Scientist: The target is a DUF503 domain-containing protein from Alkalibaculum: MVALICQVEMRIQDATTLKEKRSVVKSIIERTKKKHFISIIESDFQDFWQKSQLSFAFCSLNLKDADKKLNNILDYIESNPYIEVYDIQREEVHL

The starting nanobody, numbered sequentially like the target, is: DVQLVESGGGLVQPGGSLRLSCAASGDTSRIRAMGWYRQAPGKQRELVATITLTGYRKYADSVKGRFTISRDNAKNTVYLQMNSLRPEDTAVYYCNAIYLLDDDFLEDYWGQGTLVTVSS

Co-folded model of the target and the binder:
Amino acid sequence: MVALICQVEMRIQDATTLKEKRSVVKSIIERTKKKHFISIIESDFQDFWQKSQLSFAFCSLNLKDADKKLNNILDYIESNPYIEVYDIQREEVHL
Amino acid sequence: DVQLVESGGGLVQPGGSLRLSCAASGDTSRIRAMGWYRQAPGKQRELVATITLTGYRKYADSVKGRFTISRDNAKNTVYLQMNSLRPEDTAVYYCNAIYLLDDDFLEDYWGQGTLVTVSS
Repeated sequence: MVALICQVEMRIQDATTLKEKRSVVKSIIERTKKKHFISIIESDFQDFWQKSQLSFAFCSLNLKDADKKLNNILDYIESNPYIEVYDIQREEVHL
Repeated sequence: DVQLVESGGGLVQPGGSLRLSCAASGDTSRIRAMGWYRQAPGKQRELVATITLTGYRKYADSVKGRFTISRDNAKNTVYLQMNSLRPEDTAVYYCNAIYLLDDDFLEDYWGQGTLVTVSS
């Protein structure tokens, strides 16, 4: 069994107010949670207009399945018209 | 609510071109972005191209330099010009709109899809 913890830093394109940024971030968090059944939060930059950090975690049977699921989640996030991911960090826990 | 209607799909030879159109109707004042996604048999739906209200364009790496998204705001219509088509571009192409709900949640609206087949 492996658990992944991942942090992504992203730019929120075309956000000119904090309200607009929060709509984008709230929406991607809830949609990603529903689609992939993961724990996900905004973990930093809550008060920045064009910047956000998302942190998420999930369990898998093995690293191969975990990597596939991680790539699917990242592809989903990056497909959003407002989001440009510029940094990804990950940690693995094997039990 | 909005409704999205795609057109322009069809059969084309490799190296050929197609132009897809998507017309939006209904409460279009709440649309914040529009775009194209595609789904090949047995694969997940993937980004092709998107355009925001201010004209910020985003493309999948696999289509950069070959596809161009554009928008006519007066007609609430987006276009996808597809050039240098390859067999791997074969898919159902879906129009998408990002719609701002009353509680400031952004929701996806989807068209019915239009089939693009690229084969000899």

Colleague: All structures and binding effects here are computed rather than measured.

Scientist: Consider K58H in the binder's CDR2, where lysine hydrogen-bonds to the backbone of target E78, N80 and I83. Does it raise, lower or preserve predicted binding?

Colleague: It lowers it sharply, and no reliable pose emerges. Histidine probably lacks the reach and steady positive charge to engage those backbone oxygens.

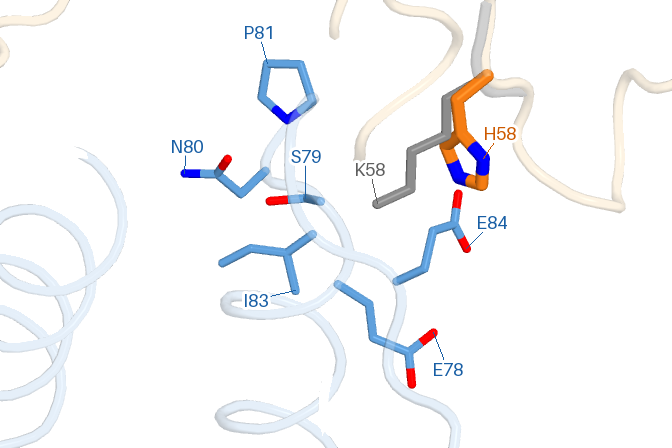
K58H overlaid on the parent's pose near target E78, N80 and I83, with the old side chain gray, the new one orange and the target blue. Only one of the repeated predictions is pictured each time, with dashes for its possible hydrogen bonds; some don't hold up in repeat predictions, and the text doesn't count them.

Scientist: In CDR3, D104 forms a salt bridge with target K19 and a backbone hydrogen bond to S23. How should D104Y rank against the parent?

Colleague: Far below it in predicted binding, with no dependable placement. Losing a negative charge beside this lysine-bearing helix is a likely cause.

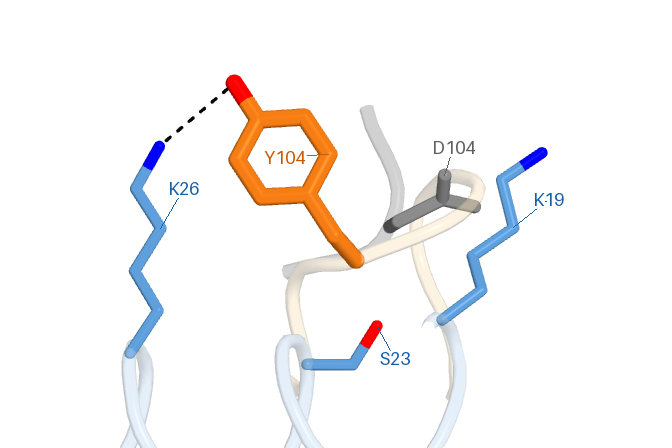
D104Y with target K19, S23 and K26.

Scientist: What affinity change is expected for K58P, at the lysine that bonds to the target's backbone?

Colleague: A large predicted decrease, with the pose left uncertain. Proline cannot donate those hydrogen bonds and may also distort the binder's strand.

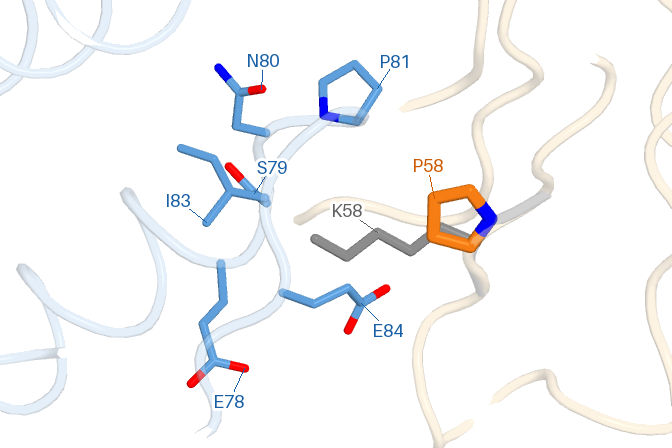
K58P overlaid on the parent's pose near target E78, N80 and I83.

Scientist: F105 in CDR3 rests against target K26, S27 and E30. Does F105Y improve recognition?

Colleague: No, predicted recognition worsens. Tyrosine keeps only K26, while binder T52 shifts its packing from Y82 to D14. The added hydroxyl may fit poorly against the helix.

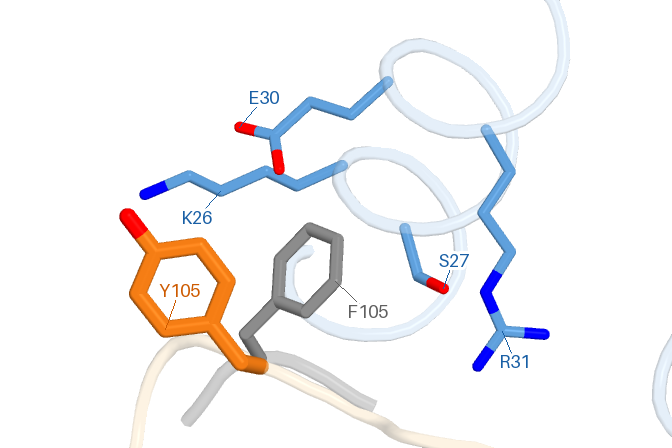
F105Y with target K26, S27 and E30.

Scientist: Also in CDR3, I98 touches target P81, and E107 grazes R31. Would I98F with E107D help or hurt?

Colleague: The pair is predicted to help, and this mutant becomes the parent. F98 spreads across N80, P81 and Y82, D107 forms a salt bridge with R31, and binder F105 also reaches R31. Broader packing and better charge pairing could both contribute, so neither mutation gets sole credit.

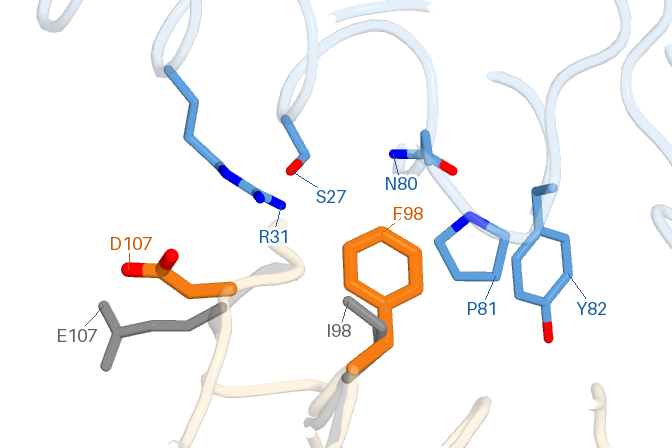
I98F and E107D with target R31, N80, P81 and Y82.

Scientist: T50 in CDR2 contacts target P81, and in this parent D104 pairs with K26. Does T50D with D104R raise, lower or preserve binding?

Colleague: It greatly lowers predicted binding, leaving no trustworthy pose. Aspartate may bury a charge against proline, and arginine may repel K26. Either could be responsible.

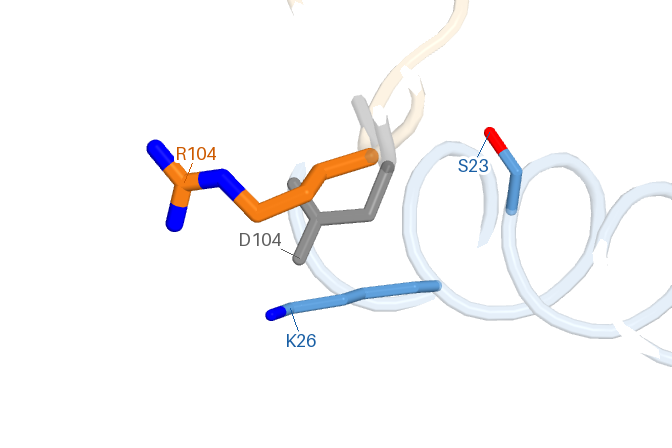
D104R with target S23 and K26.

Scientist: L106 in CDR3 lies against target S23 and V24, and its backbone bonds to S27. Where should L106V rank?

Colleague: Below the parent, by prediction. Valine only brushes S27 and R31, and neighbouring F105 loses target K26 and E30. Leucine's reach seems to keep this loop seated.

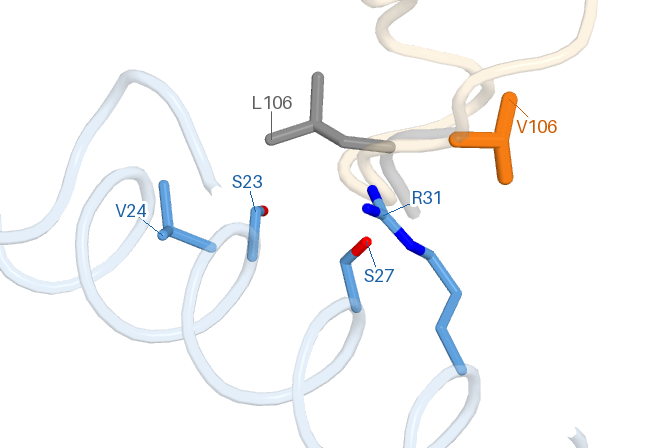
L106V with target S23, V24, S27 and R31.

Scientist: T52 in CDR2 hydrogen-bonds to target D14 and touches P81 and Y82, while F105 covers K26, S27, E30 and R31. What is expected from T52Y with F105Y?

Colleague: A steep decrease in predicted affinity, and a different pose. Y52 bonds to target E78 and the V85 backbone and leans on V85, Y86 and I88, while Y105 hardly meets K51. The original fit apparently cannot accommodate both tyrosines.

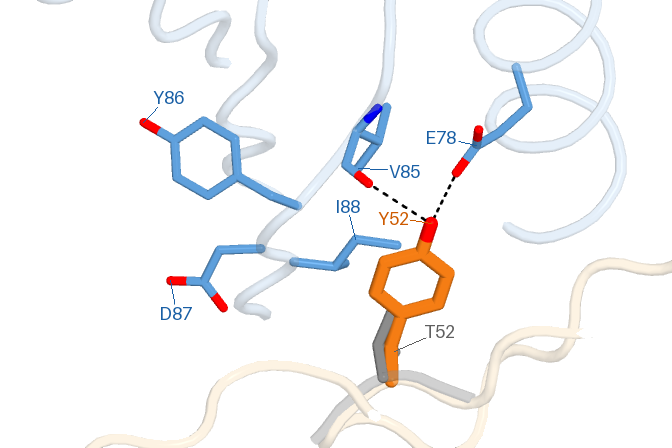
T52Y near target E78, V85, Y86 and I88, with the parent overlaid on the new pose.

Scientist: Does D104L with L106Q improve recognition? These positions hold the salt bridge to target K26 and the contacts with S23, V24 and S27.

Colleague: No, it worsens in the model. L104 touches K26 without a salt bridge, and Q106 just skims R31. Binder F105 leaves its own site for the one L106 occupied, suggesting that the loop slips, though the two effects can't be separated.

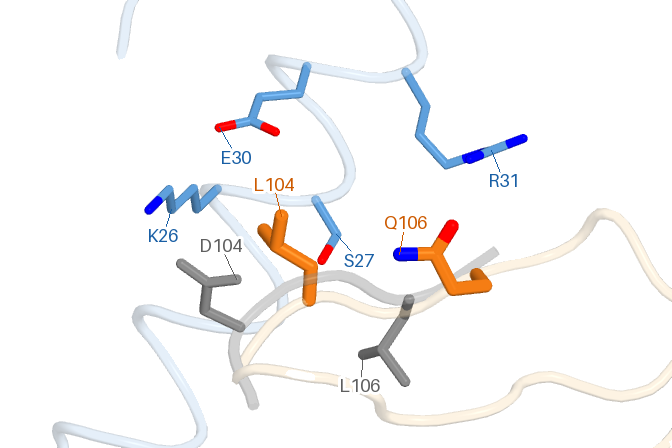
D104L and L106Q near target K26, S27 and R31, with the parent overlaid on the new pose.

Scientist: L53 in CDR2 lightly touches target D14 and Y82, and D108 in CDR3 forms a salt bridge with R31. Would L53F with D108F help or hurt?

Colleague: They hurt badly in the prediction. F53 makes no lasting contact, and F108 settles on P81. The lost salt bridge is the likelier cause, but it isn't tested alone.

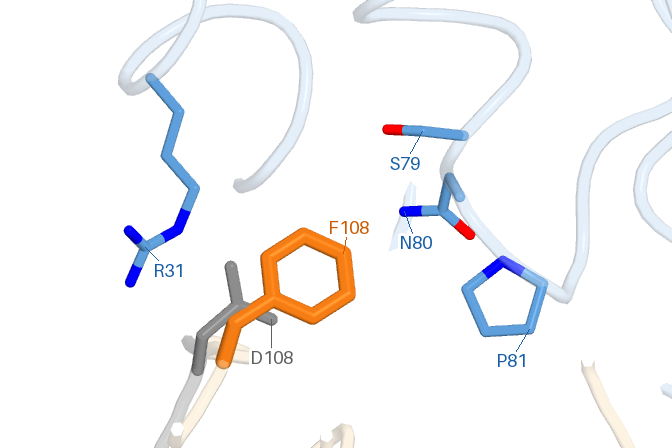
D108F with target R31 and P81.

Scientist: Consider D103N in CDR3, where aspartate only grazes target K19. Does it raise, lower or preserve binding?

Colleague: It roughly preserves predicted binding, and the parent stays. Asparagine has no persistent contact, so this charge seems to contribute little here.

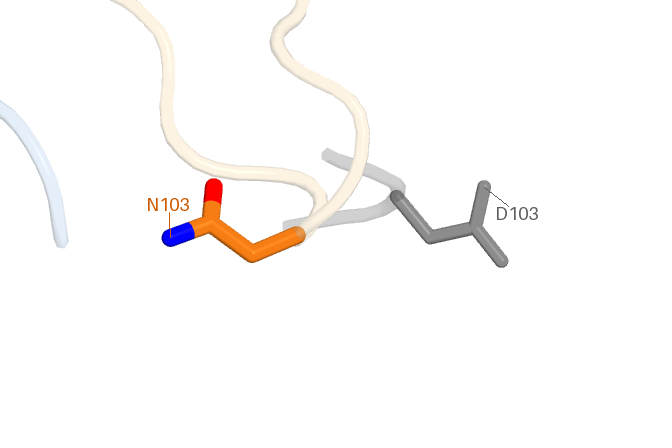
D103N with the parent overlaid on the new pose and no target residue near enough to draw.

Scientist: How should L53I alone rank, given leucine's faint contact with target D14 and Y82?

Colleague: About level in predicted binding, so it isn't kept. Isoleucine brushes Y82, and binder F105 loses K26 at no evident cost. Side chain 53 appears peripheral.

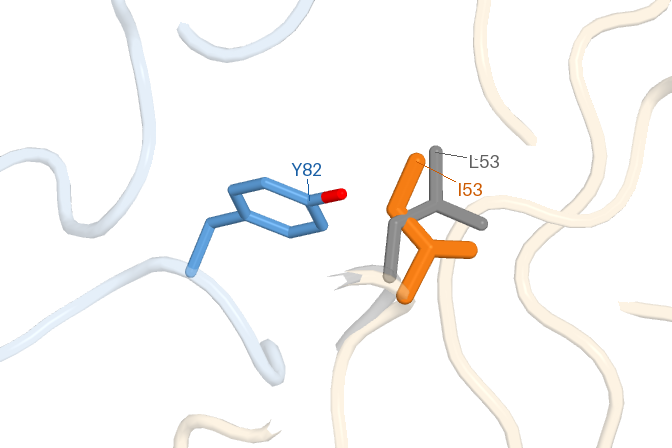
L53I with target Y82.

Scientist: F98 covers target N80, P81 and Y82. What affinity change is expected for F98W?

Colleague: A predicted decrease. Tryptophan keeps N80 and P81 and gains R31, but loses Y82, while binder L106 comes off S23 and V24. The larger ring may push CDR3 out of place.

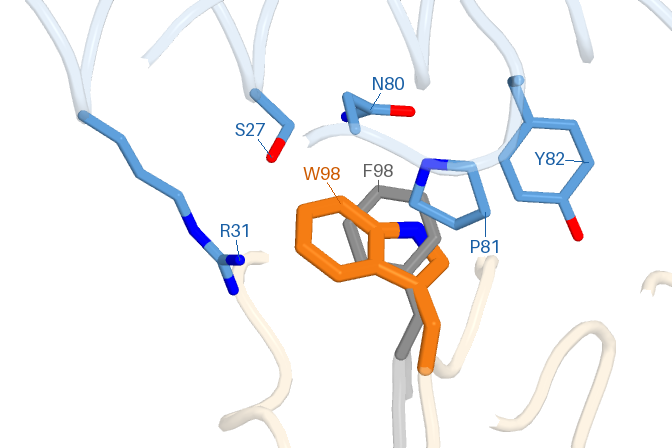
F98W with target R31, N80, P81 and Y82.

Scientist: Does L53M improve recognition over that leucine at the edge of target D14 and Y82?

Colleague: No, predicted recognition is essentially unaffected, and the parent stays. Methionine finds no stable contact, again suggesting a tolerant position. Framework Q44 picks up target N72 without apparent benefit.

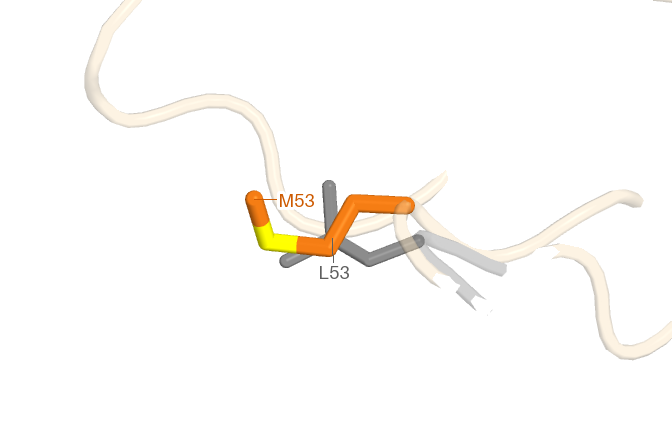
L53M, with no target residue near enough to draw.

Scientist: A33 in CDR1 sits against target P81. Would A33M help or hurt?

Colleague: It is predicted to hurt severely, and no convincing pose remains. There is probably room for only a small side chain beside that proline.

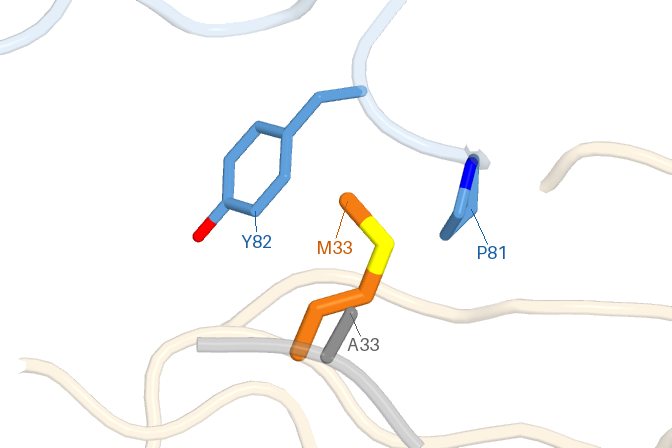
A33M with target P81 and Y82.

Scientist: Y56 in CDR2 touches target Q13 and E84 and hydrogen-bonds to E84, while L106 holds S23, V24 and S27. Does Y56F with L106I raise, lower or preserve binding?

Colleague: It lowers predicted binding. F56, lacking the hydroxyl, keeps only Q13. I106 merely grazes R31, and binder F105 loses K26. Either mutation could matter, though isoleucine echoes valine in suggesting that leucine's shape counts.

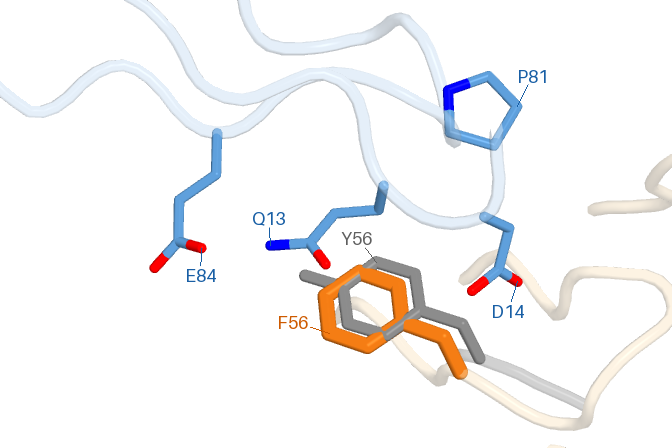
Y56F with target Q13 and E84.

Scientist: T54 in CDR2 touches and hydrogen-bonds to target D14. Where should T54R rank?

Colleague: Above the parent in predicted binding, so it becomes the new parent. R54 lies along D14 and T16, hydrogen-bonds to both and forms a salt bridge with E20. Binder T52 adds packing on D14, and the L53 backbone bonds to it. Arginine's length and charge seem to suit this acidic patch.

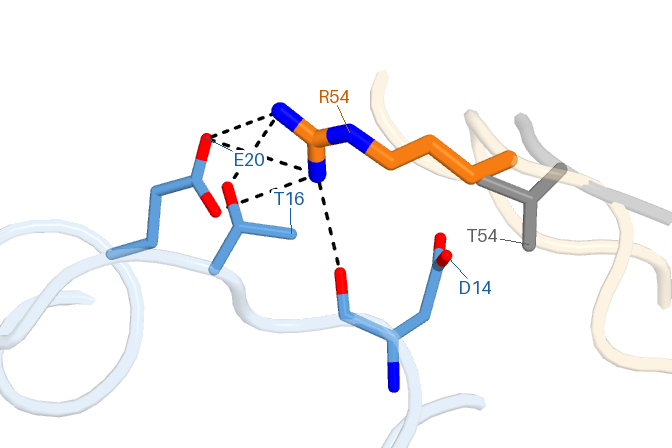
T54R with target D14, T16 and E20.

Scientist: What is expected from F98L, replacing the ring over target N80, P81 and Y82?

Colleague: A decrease in computed affinity. Leucine keeps P81 and Y82 but misses N80, and binder D104 stops packing against K26. With tryptophan also worse, phenylalanine looks the best-fitting size.

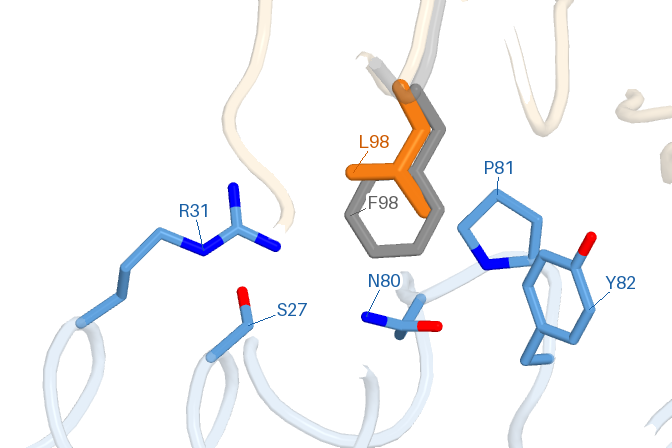
F98L with target N80, P81 and Y82.

Scientist: T52 now nestles among target D14, P81 and Y82, hydrogen-bonding to D14. Does T52Y alone improve recognition?

Colleague: No, predicted recognition becomes far worse, with no credible pose. Tyrosine is probably too bulky here, which may also explain much of the earlier double-tyrosine result.

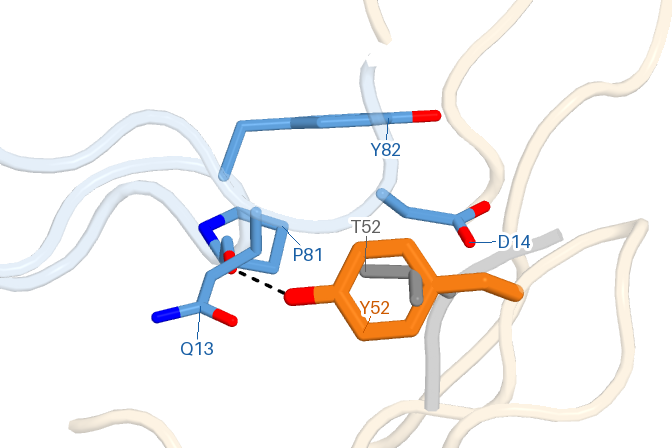
T52Y with target D14, P81 and Y82.

Scientist: Which design comes out best overall?

Colleague: The one carrying T54R, I98F and E107D, predicted to bind far better than the start and with a confidently modelled interface: DVQLVESGGGLVQPGGSLRLSCAASGDTSRIRAMGWYRQAPGKQRELVATITLRGYRKYADSVKGRFTISRDNAKNTVYLQMNSLRPEDTAVYYCNAFYLLDDDFLDDYWGQGTLVTVSS

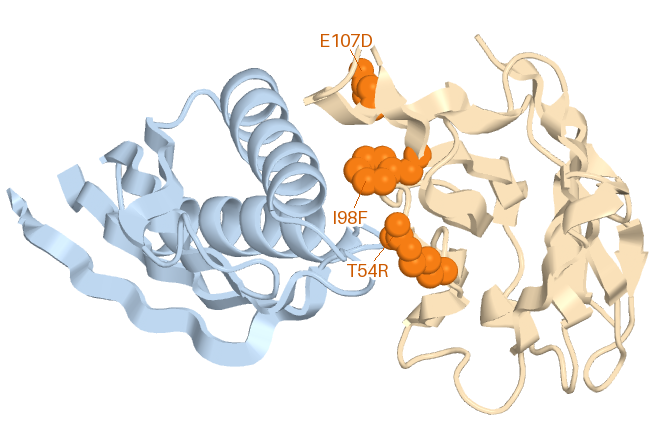
The final complex, with the target pale blue, the binder pale orange and the changed side chains as orange spheres.

Scientist: So what does this target want from a binder?

Colleague: The predictions favor a close fit around the target's P81 and Y82 loop: small residues at binder positions 33 and 52, threonine at 50, phenylalanine at 98, and lysine at 58 to reach the nearby backbone. Binder R32 and Y37 add hydrogen bonds to the backbone of target Y82 and S79. Arginine at 54 suits the target's D14, T16 and E20, and tyrosine at 56 bonds to E84.

Along the target's helix, they favor binder F105 and L106 for packing, with aspartates at 104, 107 and 108 facing target K26 and R31. Binder positions 53 and 103 tolerate the single changes tried. The predictions argue against bulk at 33 or 52, resizing 98, adding a hydroxyl at 105, and replacing K58, L106 or the acids at 104 and 108.